Reading a Nanobody Interface on a DUF6894 Domain

An isoleucine on a surface strand is the most distinctive feature of this site: four separate side chains of the starting binder pack against it. Around it lie acidic residues, a stretch of helix and the edge of a strand. The target is a DUF6894 domain-containing protein from Rhizobium sp. BK313, and the binder is a nanobody, numbered sequentially along its chain. Every structure and ranking described here is a computed prediction, and none has been tested at the bench.

Target sequence: MTKVFFTTTDKDGVIVGDTGYDYPDLIAAIAQAKATLAEMASDNIPLQAGDVLSVSIENVRRDTVATMRLVFQIEFPTSAV

Starting nanobody: QVQLVESGGGLVQAGGSLRLSCAASRSTRIPKSMGWYRQAPGKQRELVADISSSGVTAYADSVKGRFTIARDNAKNTAYLQMNSLKPEDTAVYYCNAFFFRSGEVSLWGQGTQVTVSS

Computed backbone of the complex, before any changes:
Amino acid sequence: MTKVFFTTTDKDGVIVGDTGYDYPDLIAAIAQAKATLAEMASDNIPLQAGDVLSVSIENVRRDTVATMRLVFQIEFPTSAV
Amino acid sequence: QVQLVESGGGLVQAGGSLRLSCAASRSTRIPKSMGWYRQAPGKQRELVADISSSGVTAYADSVKGRFTIARDNAKNTAYLQMNSLKPEDTAVYYCNAFFFRSGEVSLWGQGTQVTVSS
């Protein structure tokens, strides 16, 4: 088991989690961080081009060991006339 | 960085009332859940009440009918109205907020003392 902390960043602010949670390994913690990141994306509707959402995983020393980011982009064809 | 700012504790006589407040500062994100836990000396922290962003409430059996939790999403603030207080309600009351349905991203307030004298 490994204890980790999560930090989220989006346009609404930075939340540095106060509570550590135990996972079998870092892969399991990443799966949870992905789920949280997906929820962040759903909550940030409407998204704007260039929006960046992130979830960082920290060890018990509060060192970041992984960061996941979602970047929202819109691309338009230039020949729409 | 988002913080929980608590207020409203104090000393009150049995049968009296207090209102606790907890605001999530520096964020426009509405917590999925806000609530209070309490901890008396020598006891474990226990849930008192919580409320979801849609207004669904839950209460500990020991406070049902006496305590009411509410929230104002525009102010990112939850309120705990504590009526008919008893000496056994004496504890440190901790605000807690969960920001996602997963529950793995949460914040705690520093706690506020509530003391009910007989």

The central isoleucine is the target's I15, met by the binder's V2, F99, V105 and L107. In CDR1, the binder's R29 forms salt bridges with the target's D10 and D43, and K32 also pairs with D43. In CDR3, F100 lies against the target helix while R101 pairs with E39. Each candidate below changes one or two binder residues in the incumbent, the best design so far.

Candidate 1. F98Y + F100V changes two CDR3 aromatics. In the incumbent, F98 only grazes the target's Y21, while F100 packs on T8, T36, E39 and M40. The candidate ranks worse, so the incumbent stays. Y98 still only grazes Y21, V100 keeps just E39, and the binder's R29 loses its salt bridge with D43 while gaining a hydrogen bond to T8 and packing on I15. Valine is probably too small to cover the surface that phenylalanine covered.

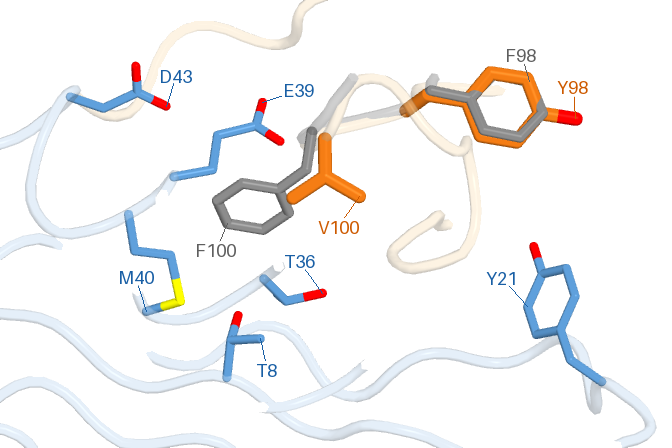
F98Y and F100V in close-up, old side chains gray and new ones orange, with target residues T8, Y21, T36, E39, M40 and D43 in blue. These views use one predicted model apiece and draw its polar contacts as dashes; the text counts only contacts that most of the models share.

Candidate 2. S102N + E104N places two asparagines in CDR3. S102 makes only slight contact with the target's Q32, T36 and E39; E104 packs on F6, Y21 and Q32 and hydrogen-bonds to Y23. The pair ranks better, and both substitutions are carried forward. N102 now hydrogen-bonds to the backbone of Q32 and to T36, and N104 packs on F6 and also hydrogen-bonds to T36. A polar, uncharged side chain plausibly suits this polar stretch of helix, though the two changes cannot be credited separately.

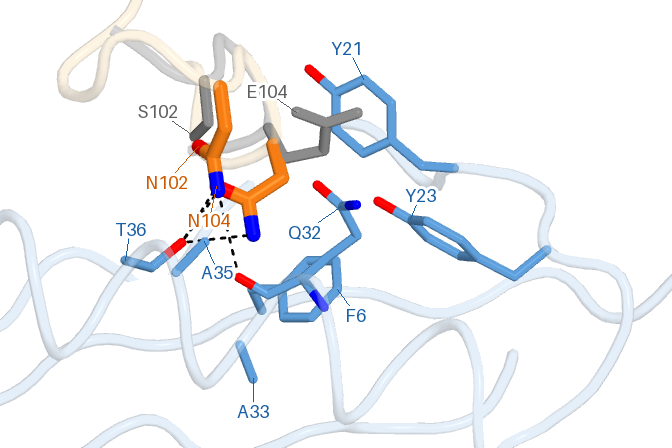
S102N and E104N in close-up, with target residues F6, Y21, Y23, Q32, A33, A35 and T36.

Candidate 3. S106N alters the end of CDR3, where S106 pairs backbone to backbone with the target's D18 and hydrogen-bonds to T19 and Y21. Predicted affinity is about the same, and the incumbent is kept. N106 retains the backbone pairing and hydrogen-bonds to T19, both its side chain and its backbone, but the bond to Y21 is gone. The added contact with T19 may simply offset that loss.

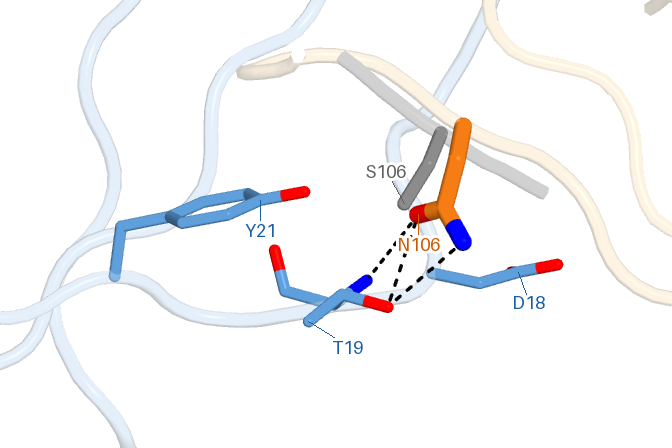
S106N in close-up, with target residues D18, T19 and Y21.

Candidate 4. S106D tries an acid at the same position, against the same serine contacts: the backbone pairing with D18 and the hydrogen bonds to T19 and Y21. This substitution is predicted to stabilize the complex, and D106 joins the incumbent. All the serine's listed contacts remain and no new one appears, so the contacts do not explain the gain.

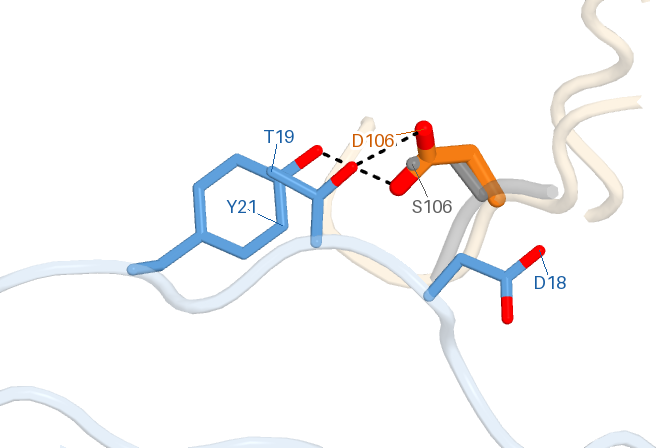
S106D in close-up, with target residues D18, T19 and Y21.

Candidate 5. F99L trims the CDR3 phenylalanine that packs on the target's I15. Predicted affinity is lower, and F99 is retained. L99 still packs on I15, but nearby V105 no longer does, and N102 loses its hydrogen bond to the backbone of Q32. Leucine is smaller and has no aromatic ring, so it may fill this greasy patch less completely.

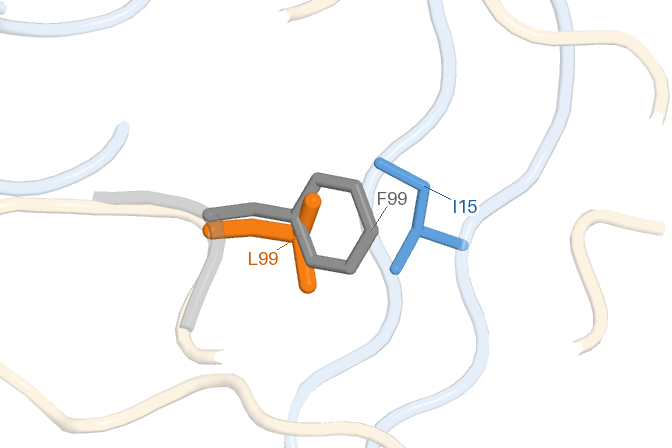
F99L in close-up, with target residue I15.

Candidate 6. T28K + F100E changes one residue in CDR1 and one in CDR3. T28 hydrogen-bonds to the target's D12, and F100 packs on T8, T36, E39 and M40. The combination ranks worse and is set aside. K28 packs on D12, while E100 keeps T36, E39 and M40 but loses T8. S27 and R29 pick up hydrogen bonds to D12 and T8, yet R29 loses its salt bridge with D43, and N102 loses its bonds to Q32 and T36. The likely trouble is repulsion, since E100 sits near the target's own acids, E39 and D43.

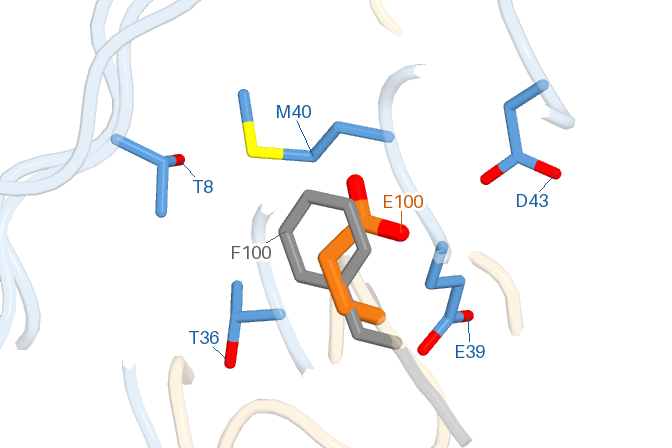
F100E in close-up, with target residues T8, T36, E39, M40 and D43.

Candidate 7. F99L + L107I alters two CDR3 residues that both pack on the target's I15. The double change is predicted to destabilize the complex, leaving the incumbent in place. L99 still packs on I15, but I107 packs on D18 instead, and V105 also leaves I15. N104 loses its contacts with Y21 and Y23. Weaker greasy cover over I15 is a reasonable inference; F99L already ranked worse alone, so the effect of L107I remains unclear.

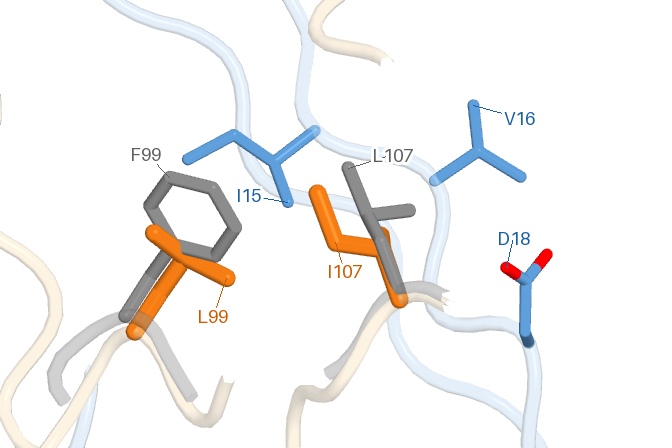
F99L and L107I in close-up, with target residues I15, V16 and D18.

Candidate 8. K32A + N102T removes a CDR1 charge and reshapes a CDR3 side chain. K32 forms a salt bridge with the target's D43; N102 hydrogen-bonds to T36 and to the backbone of Q32. The pair ranks better, and both substitutions enter the incumbent. A32 has no steady target contact. T102 packs on A35, keeps a hydrogen bond to T36 and adds one from its backbone to E39. N104 now packs on Q32 but gives up Y21 and Y23. Perhaps the lysine was expendable because R29 still pairs with D43, but the two changes were never separated.

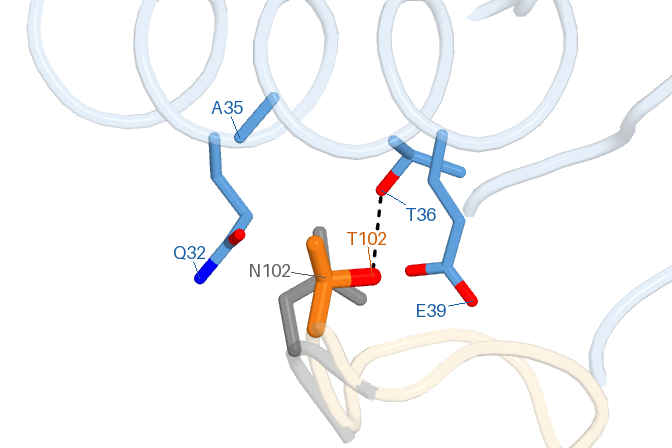
N102T in close-up, with target residues Q32, A35, T36 and E39.

Candidate 9. S27T + F100E pairs a small CDR1 change with an acid in CDR3. S27 only brushes the target's D12, and F100 packs on T8, T36, E39 and M40. Predicted affinity is far lower, and the incumbent holds. T27 touches D12 as lightly as serine did. E100 loses T8, R29 trades its D43 salt bridge for contacts with T8, D10 and D12, and T102 loses its backbone bond to E39. Like charges near E39 and D43 again offer the simplest explanation.

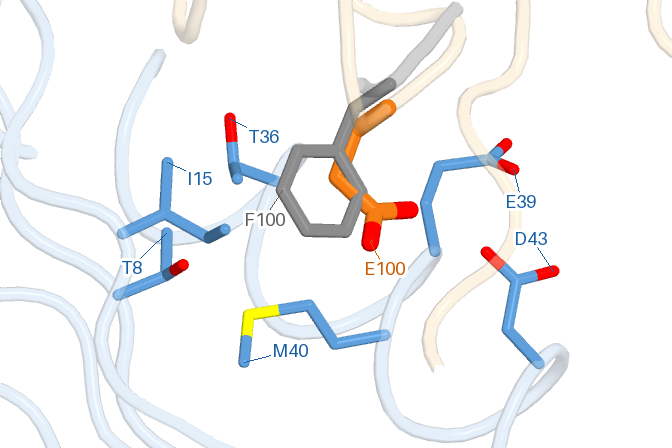
F100E in close-up, with target residues T8, I15, T36, E39, M40 and D43.

Candidate 10. F100N tests a polar side chain alone at the position that packs on the target's T8, T36, E39 and M40. It ranks far worse, so phenylalanine stays. N100 keeps only a hydrogen bond to T36. R29 loses its salt bridge with D43 while contacting T8, D10 and I15, and T102 no longer packs on A35. One hydrogen bond probably cannot replace the broad contact of an aromatic ring.

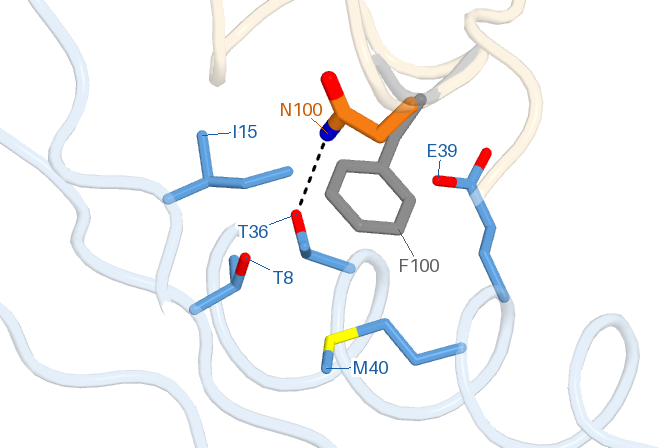
F100N in close-up, with target residues T8, I15, T36, E39 and M40.

Candidate 11. R29D + L107A reverses a charge in CDR1 and shortens a side chain in CDR3. R29 forms salt bridges with the target's D10 and D43; L107 packs on I15. The pair is predicted to destabilize the complex severely, and neither change is adopted. The model does not place the altered binder reliably, so no new contacts can be read. An aspartate facing two target aspartates would be expected to repel them, though L107A may contribute too.

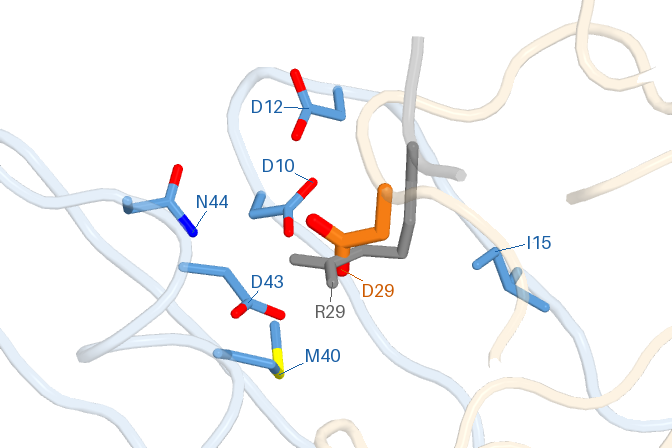
R29D laid onto the earlier design's pose, with target residues D10, D12, I15, M40, D43 and N44.

Candidate 12. R29Y + F98M replaces the arginine that pairs with the target's D10 and D43, along with the phenylalanine that grazes Y21. Predicted affinity is essentially unchanged, and the incumbent remains. Y29 packs on M40 and I45, while M98 still only grazes Y21. T28 gains contacts with D10 and I45, and the backbone of T102 bonds to Q32, but G103 loses its backbone bond to Y21. The new packing may compensate for the lost salt bridges.

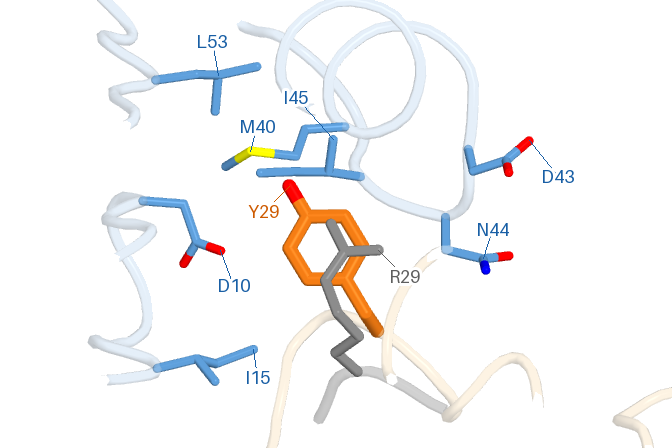
R29Y in close-up, with target residues D10, I15, M40, D43, N44, I45 and L53.

Candidate 13. R29Y appears here without a partner, again giving up the arginine's salt bridges with the target's D10 and D43. Alone, it ranks far worse, and R29 stays. No dependable placement emerges, so there are no new contacts to interpret. Tyrosine lacks the positive charge that answers the two acids, which may matter here; why adding F98M offsets the loss is not clear from the contacts.

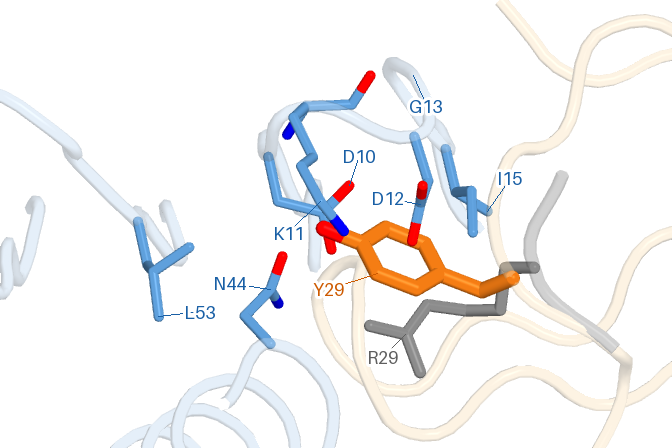
R29Y laid onto the earlier design's pose, with target residues D10, K11, D12, G13, I15, N44 and L53.

Candidate 14. F98R + F100W gives CDR3 a new charge and a larger aromatic. F98 grazes the target's Y21, and F100 packs on T8, T36, E39 and M40. The result ranks worse, and both phenylalanines are kept. R98 still only grazes Y21. W100 holds every packing contact and adds a hydrogen bond to T8, while R29 gains a salt bridge with D12. Nothing in these contacts accounts for the drop.

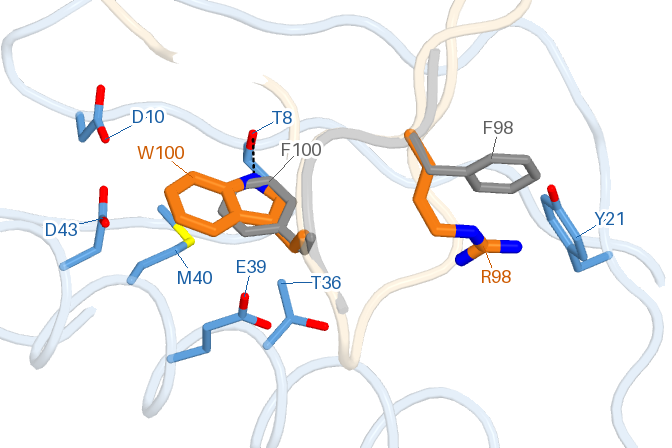
F98R and F100W in close-up, with target residues T8, D10, Y21, T36, E39, M40 and D43.

Candidate 15. F99W + D106P enlarges one CDR3 side chain and stiffens the loop's end. F99 packs on the target's I15; D106 pairs backbone to backbone with D18 and hydrogen-bonds to T19 and Y21. Predicted affinity falls far below the incumbent's, which is unchanged. The binder cannot be placed with confidence, so the contacts are unknown. Proline is rigid and limits backbone hydrogen bonding, a likely problem beside D18, but F99W could share the blame.

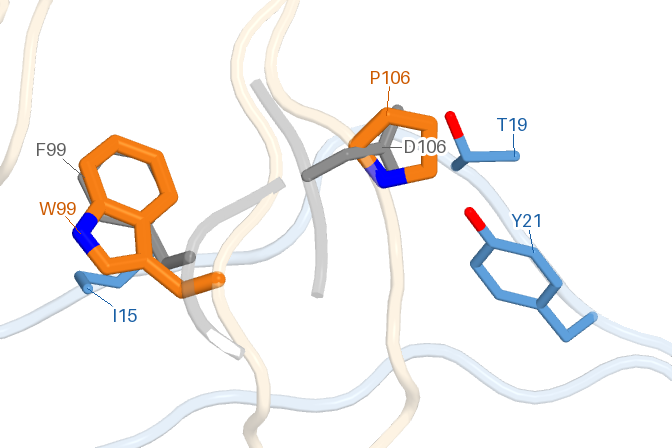
F99W and D106P laid onto the earlier design's pose, with target residues I15, T19 and Y21.

Candidate 16. G103M + L107V changes a glycine whose backbone hydrogen-bonds to the target's Y21 and a leucine that packs on I15. The candidate ranks level with the incumbent and is not carried forward. M103 merely grazes Y21, and V107 lies lightly against I15, V16 and D18. In exchange, F100 reaches I15 and the backbone of T102 bonds to Q32. These gains may balance the smaller valine's weaker packing.

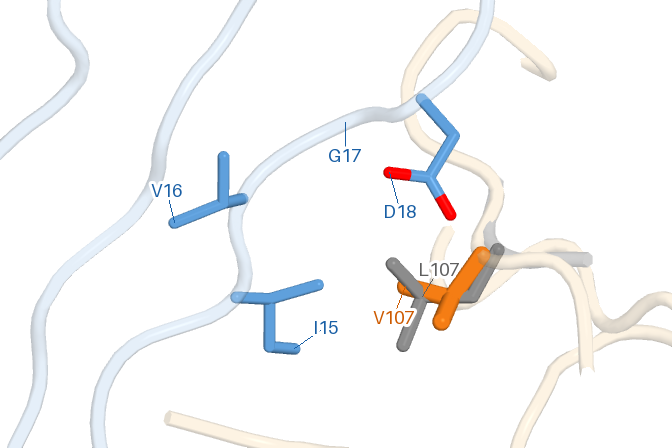
L107V in close-up, with target residues I15, V16, G17 and D18.

Candidate 17. F100I + R101L puts two aliphatic side chains against the target helix. F100 packs on T8, T36, E39 and M40; R101 packs on E39, forms a salt bridge with it and bonds to it through its backbone. The pair ranks far worse and is dropped. I100 keeps only T36 and E39, and L101 only the backbone bond. T102 swaps its A35 and T36 contacts for bonds to Q32 and E39, N104 packs on Y21, and G103 loses its bond there. Leucine cannot answer the charge on E39, a probable part of the cost.

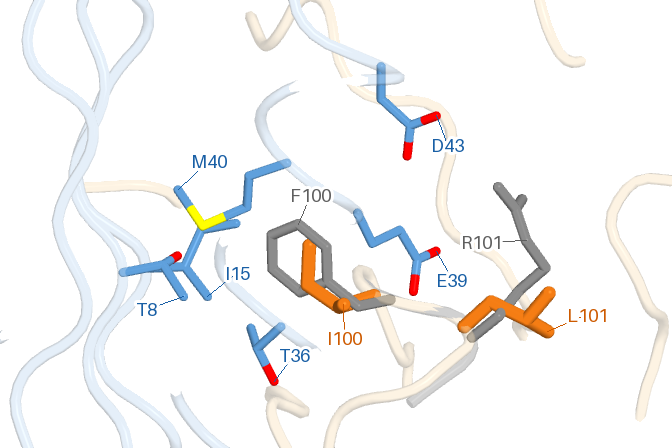
F100I and R101L in close-up, with target residues T8, I15, T36, E39, M40 and D43.

Candidate 18. N104E + D106E puts longer acids at two CDR3 positions. N104 packs on the target's F6 and Q32 and hydrogen-bonds to T36; D106 pairs with the backbone of D18 and hydrogen-bonds to T19 and Y21. Together they are predicted to destabilize the complex strongly, and the incumbent stands. E104 packs on F6, Y21 and Q32 and bonds to Q32 instead of T36. E106 keeps D18 and T19 but loses Y21, perhaps because glutamate's extra length suits this spot poorly. T28 also packs on D12.

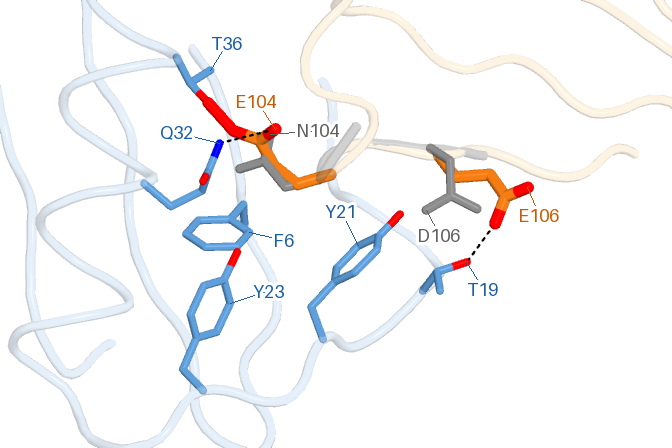
N104E and D106E in close-up, with target residues F6, T19, Y21, Y23, Q32 and T36.

The overall best is the incumbent set by candidate 8. It differs from the start by K32A, S102T, E104N and S106D, and it ranks far better than the starting design.

Final nanobody: QVQLVESGGGLVQAGGSLRLSCAASRSTRIPASMGWYRQAPGKQRELVADISSSGVTAYADSVKGRFTIARDNAKNTAYLQMNSLKPEDTAVYYCNAFFFRTGNVDLWGQGTQVTVSS

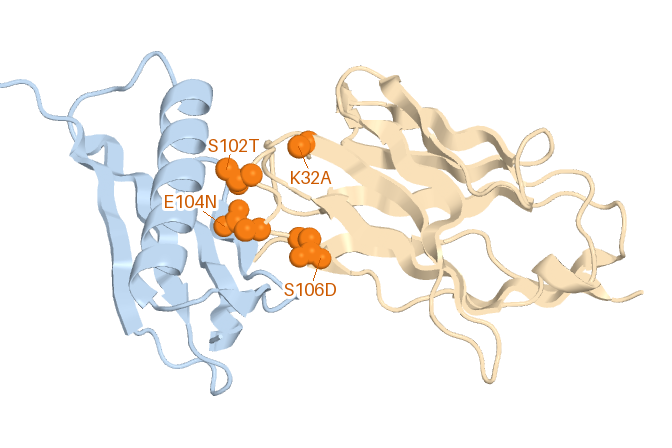
The whole final complex, target pale blue and binder pale orange, with the side chains that differ from the start as orange spheres.

What does this target want from a binder? The predictions favor a large aromatic at position 100, lying against T8, T36, E39 and M40. Phenylalanine outranks everything tried there; asparagine fails alone, and valine, isoleucine, glutamate and tryptophan all sit in losing pairs. Acids look especially risky so close to E39 and D43. At position 99, phenylalanine over I15 is favored over leucine, while tryptophan was tried only alongside a proline.

Positive charge is favored at position 29, facing D10 and D43. Tyrosine there fails alone yet holds level beside F98M, so the rule has an exception. Arginine at 101 suits E39, though its replacement was tested only together with F100I. Lysine at 32 appears dispensable.

Along the helix and neighboring strand, small or medium polar side chains are favored: threonine at 102 and asparagine at 104, both supported only by paired changes. At 106, aspartate outranks serine, with asparagine about level with serine; glutamate and proline appear only in pairs that fared far worse. Position 107 packs on I15, and valine is tolerated there beside G103M, while the effects of isoleucine and alanine remain unresolved. Above all, the predictions advise against losing the broad aromatic contact at 100, placing acids against the target's acids, or disturbing the backbone pairing with D18.